Mutations in a minibinder against a bacterial DUF5049 domain-containing protein

Target sequence: MRVLIKNTDLAGKPLEGEGEVFTGKTSLEIVRAMKGAALFSDQVSFEDYIDMLLRNAKMLAGIDLMVKGDSPEEKADSLLAALIDHGLADVLEDDAPMRIPVPAVVWQGIDAVRLSGLTNMLDRPEVTRIARELDFSEAGGWIEAHPKEYAEGVFRGFVVEPDGGKS

Starting 64-residue binder: MSEREREREEFLEEMREEFKEKYRELVRRVLGREPSEEELERRWERAMKLYPMKLLFRGIRPRR

The site included a target helix bearing N56, M59 and L60, loops around L10 and L39, and a second helix bearing D111 and L115. The binder's first helix lay against target L60, while its short third helix and flanking loops reached across the site. All structures and binding effects described here were predicted by computation, and none was measured in an experiment.

Each variant was made from the baseline, the best design up to that point. All mutations were in the binder.

Variant 1 combined F11→L, L26→F, L31→Y and L50→F. F11 had rested on target R55, N56, M59 and L60, L50 had grazed target N7 and L15, and the other two lacked steady contacts. The variant ranked worse. It could not be placed confidently on the target, so contacts offered no explanation.

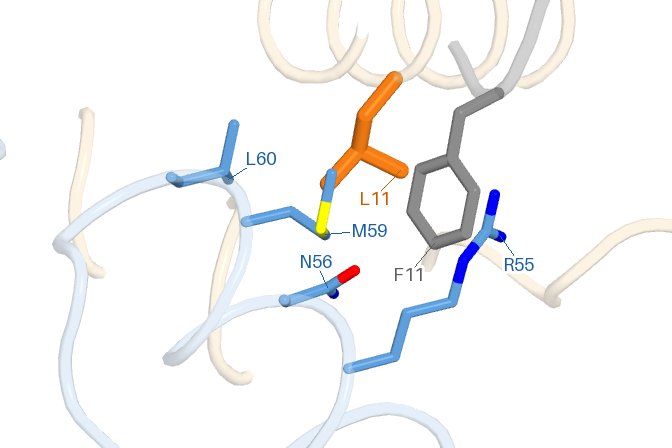
F11→L beside target R55, N56, M59 and L60, with the old side chain gray, the new one orange and target residues blue. The close-ups each come from a single predicted structure, whose polar contacts are dashed; a bond that most other predictions lack is treated as absent in the text.

Variant 2 carried K22→G, V27→I, L31→K and R43→L. Of the original residues, only K22 had a steady partner, target F40. Predicted binding was essentially unchanged, and the starting design was retained. The F40 contact disappeared and the other new side chains only brushed target S116 or L118. Hydrogen bonds gained elsewhere may have offset this loss and that of a salt bridge.

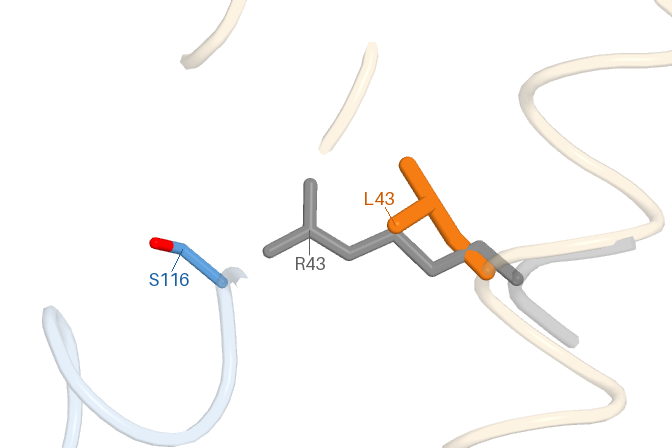
R43→L near target S116, with the old binder superimposed on the new pose.

Variant 3 made the single mutation F11→Y, at the ring lying on target R55, N56, M59 and L60. It was favored by the calculation and became the baseline. Tyrosine preserved that packing and added a hydrogen bond to target N56, probably suiting a patch where a polar amide adjoins hydrophobic side chains. Elsewhere, binder Y51 engaged target R114, and binder R58 lost its salt bridge to target E20.

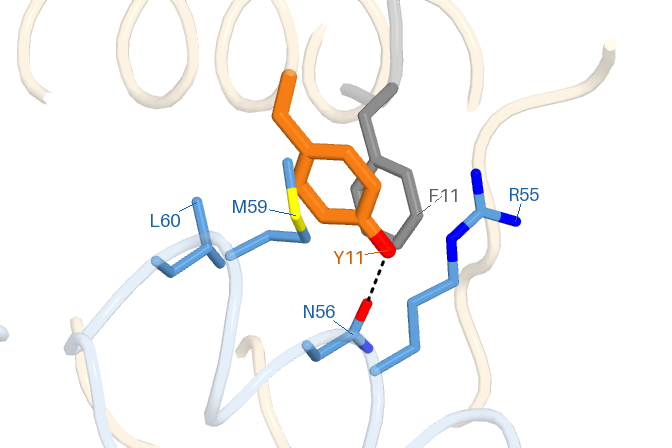
F11→Y with target R55, N56, M59 and L60.

Variant 4 introduced M15→F where methionine touched target N56 and L60. It ranked about the same and was not kept. The ring met the same two residues, and small contact changes elsewhere brought no evident net benefit.

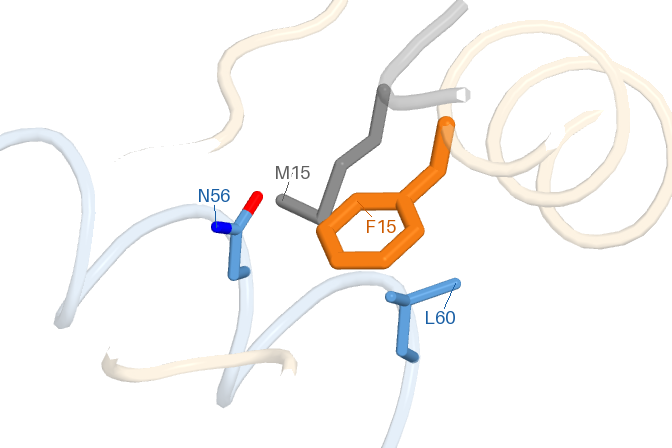
M15→F beside target N56 and L60.

Variant 5 combined L12→Y, L26→M, F57→L and R58→Q. L12 had touched target L60, and L26 had no steady partner. F57 had packed against target I5, M34, L53 and L83, while R58 lay on target L115 and shared a backbone hydrogen bond with target F40. Predicted binding was stronger, and all four mutations entered the baseline.

Y12 stayed on target L60, and M26 reached a largely nonpolar patch of target A112, S116 and L134. The smaller L57 kept target I5 and L53, along with the backbone hydrogen bond to target Y49. Q58 settled against the target's L39–S41 loop, hydrogen bonding to the L39 backbone and to target D111. Binder R29 also gained a salt bridge to target D135. Broader packing and the new polar contacts may both have helped, but no single mutation could be credited.

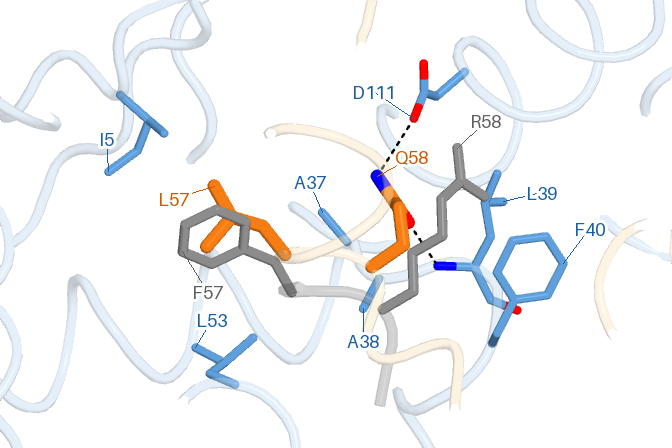
R58→Q and F57→L among target I5, L39, F40, L53 and D111.

In variant 6, R29→K replaced an arginine that paired with target D135 and both touched and hydrogen bonded to target L134. The exchange was predicted to be harmless but was not adopted. Lysine kept the salt bridge and packing without the hydrogen bond, suggesting that either long cationic side chain could serve.

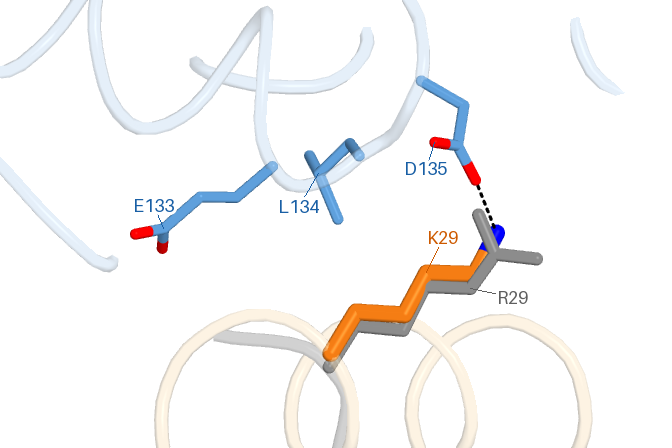
R29→K near target E133, L134 and D135.

Variant 7 tested L50→E at a residue whose backbone hydrogen bonded to target N7. The ranking hardly moved, and leucine stayed. Glutamate made the same bond, as might be expected of a main-chain contact.

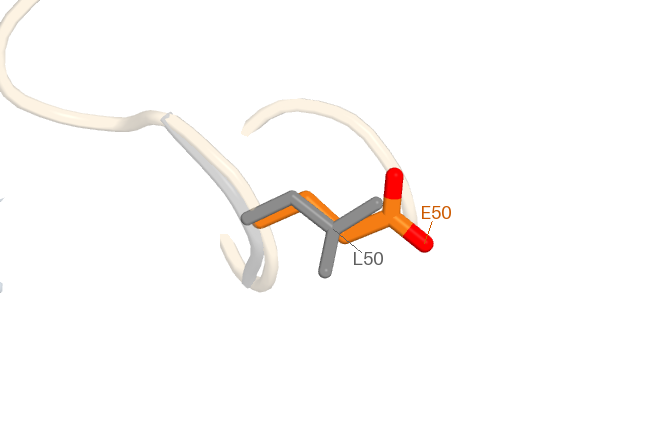
L50→E, with no target residue near enough to be drawn.

Variant 8 returned to M15→F, with methionine still against target N56 and L60. This time it ranked better and was carried forward. Phenylalanine had the same partners, while binder G59 gained a backbone hydrogen bond to target L39 and binder Q58 gave up some contacts with that loop. The contrast with variant 4 implied a dependence on the intervening mutations, perhaps on Y12 one helical turn away, although the contacts did not establish this.

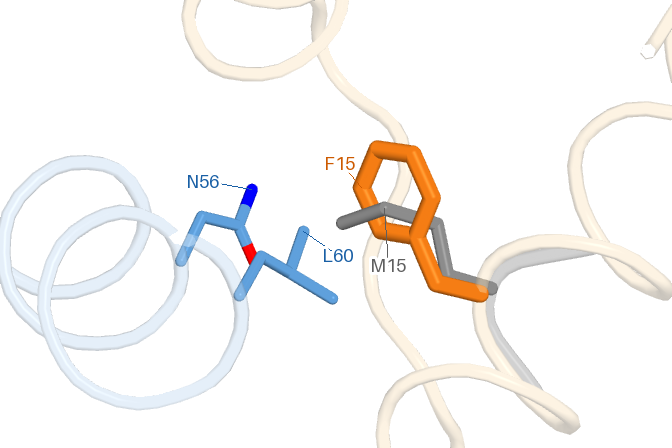
M15→F against target N56 and L60.

Variant 9 enlarged a ring resting on target L115 through Y51→W. The calculation showed no clear preference, so tyrosine remained. Tryptophan touched target R114 as well as L115, but the added surface apparently contributed little.

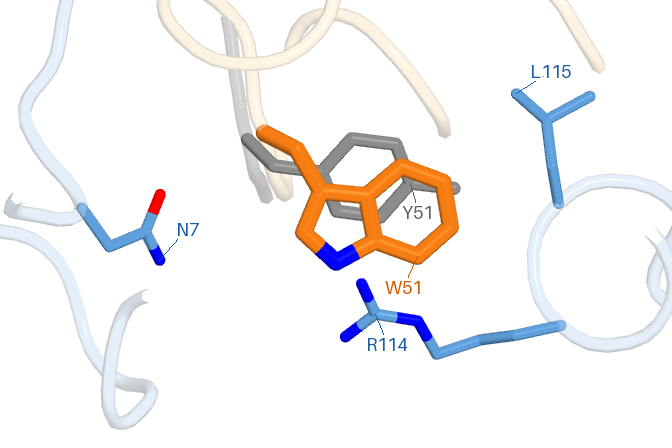
Y51→W with target N7, R114 and L115.

Variant 10 made F15→L, replacing the ring on target N56 and L60. Predicted binding was far weaker. Leucine held on to L60 but not N56, and the bond between binder G59 and target L39 was lost as Q58 rearranged. Hydrophobicity alone seemed insufficient here: methionine and phenylalanine both spanned the two target residues, whereas the shorter, branched leucine did not.

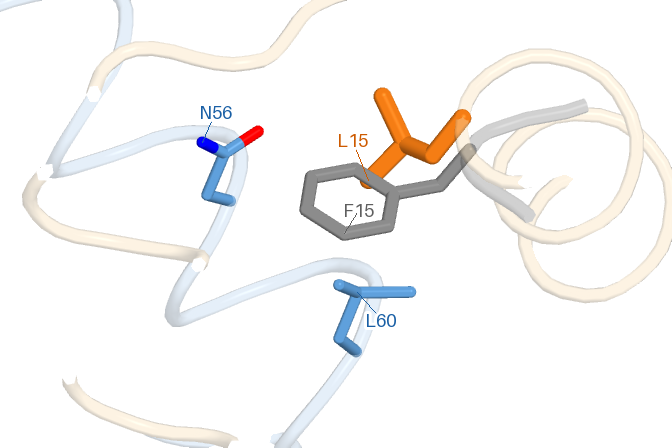
F15→L beside target N56 and L60.

Variant 11 combined Y11→A, R29→K, Q58→M and R61→V. Y11 had packed along the target helix and hydrogen bonded to its N56, and Q58 had bonded to the target L39 backbone. R29 had met target L134 and D135, and R61 target M52. The set was disfavored by the calculation. K29 and V61 kept their partners, but A11 touched only target M59, and M58 packed against target L39 without glutamine's hydrogen bond. Positions 11 and 58 were thus plausible, though unseparated, causes.

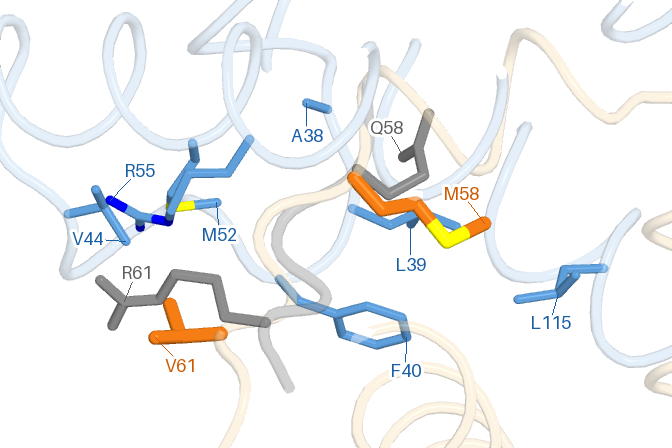
Q58→M and R61→V among target L39, F40, V44, M52 and L115.

Variant 12 carried R8→T, Y12→I, P52→K and L56→H. R8 had bonded to the target M59 backbone, and Y12 had touched target L60. P52 had nestled against target D9, L10 and L15, and L56 against target L10, N56 and L60. These mutations were expected to reduce affinity greatly. The binder shifted, leaving T8 on target L60 and the other three with only glancing contacts. Placing charged or polar groups against the target's leucines may have unseated it, though no mutation was tested alone.

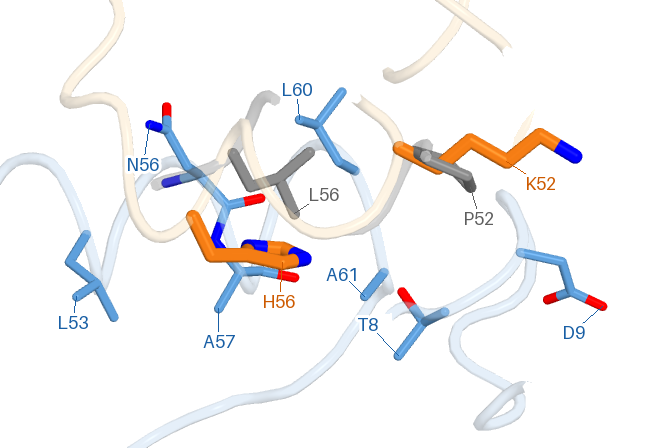
L56→H and P52→K near target T8, D9, L53, N56 and L60.

Variant 13 brought together Y11→F, F15→Y, M26→A and Q58→R. Y11 and F15 had both engaged target N56 and L60, M26 had covered target A112, S116 and L134, and Q58 had bonded to target L39. It ranked far worse. F11 lacked the hydrogen bond to N56, Y15 no longer packed there, and A26 only skimmed target L118 and L134. R58 formed a salt bridge with target D111, which apparently could not make up for these losses and that of the bonds to L39.

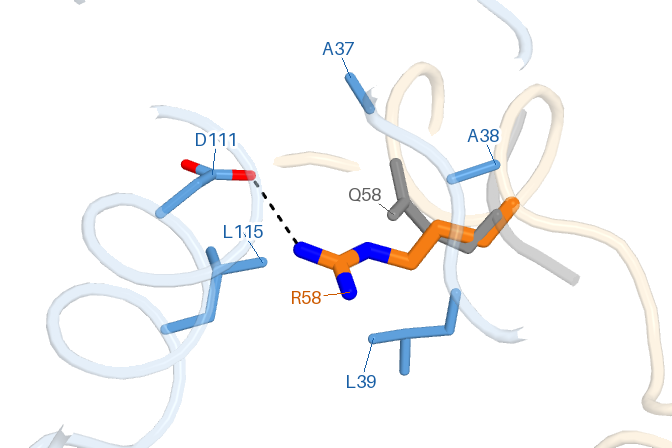
Q58→R with target A37, A38, L39, D111 and L115.

Variant 14 tested Q58→I alone, replacing the amide bonded to the target L39 backbone. It was predicted to be harmful. Isoleucine bonded to L39 through its own backbone, while the corresponding bond from binder G59 disappeared. A nonpolar, β-branched residue probably fitted the exposed backbone of this target loop less well than glutamine.

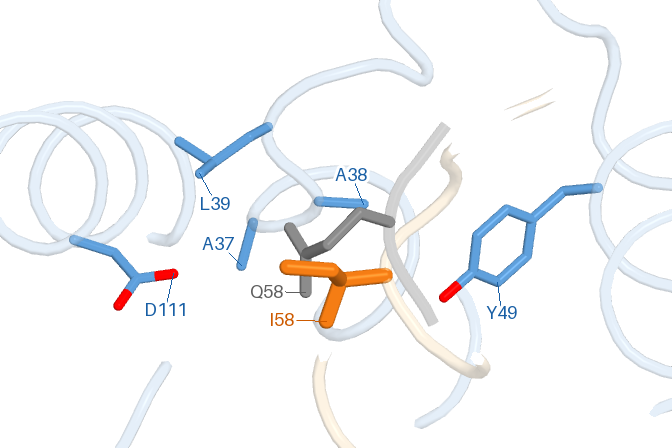
Q58→I near target A37, A38, L39, Y49 and D111.

Variant 15 introduced L50→I at the backbone contact with target N7. Predicted binding stayed level, and the baseline stood. The bond persisted, as it had with glutamate, again suggesting that this side chain mattered little.

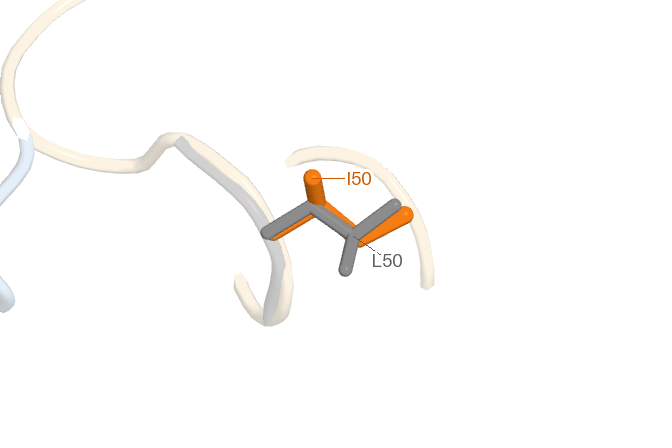
L50→I, with no target residue close enough to appear.

Variant 16 combined E7→V, R8→A, F15→N and V30→I. E7 had grazed target M59 and R8 had bonded to its backbone. F15 had lain on target N56 and L60, and V30 on target L118, I130 and L134. The calculation strongly disfavored the variant, and no reliable binding arrangement emerged. Loss of the F15 ring was a plausible contributor given variant 10, but there were no contacts to confirm it.

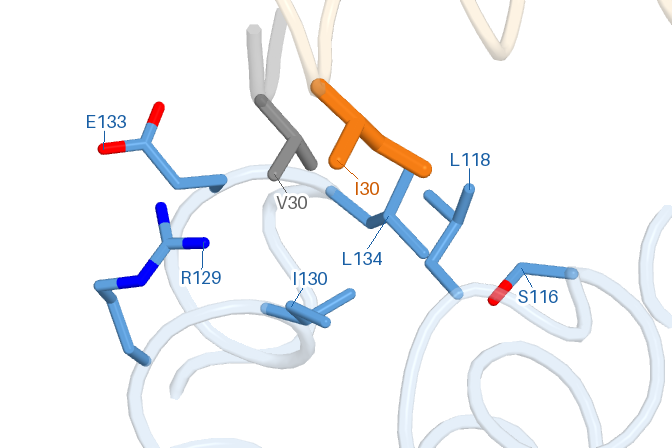
V30→I near target S116, L118, R129, I130, E133 and L134.

The best design overall was variant 8, which carried F11→Y, L12→Y, M15→F, L26→M, F57→L and R58→Q. It ranked far better than the starting design, and its interface was predicted with confidence.

Final binder sequence: MSEREREREEYYEEFREEFKEKYREMVRRVLGREPSEEELERRWERAMKLYPMKLLLQGIRPRR

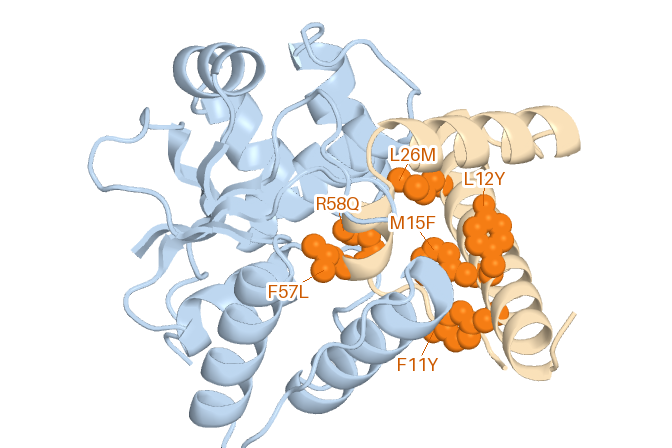
The final complex, with the target pale blue, the binder pale orange and side chains that differ from the start as orange spheres.

Against this target, the predictions favored aromatic binder residues over target N56, M59 and L60: a hydrogen-bonding tyrosine at position 11 and, in the later background, phenylalanine at 15. They also favored glutamine at binder position 58, facing the target L39 backbone. These three choices had support from single mutations. Support came only from combined mutations for methionine at 26 against target A112 and L134, and for nonpolar residues at 52 and 56 against target L10 and L60. In the model, binder M53, L57 and V30 added further hydrophobic packing, and binder K54 paired with target E20 and D111.

The calculation tolerated lysine at binder position 29, glutamate or isoleucine at 50, and tryptophan at 51, without gain. It argued against leucine at 15 and isoleucine at 58, and against combinations that trimmed 11 or 26 to alanine or put polar side chains at 15, 52 and 56.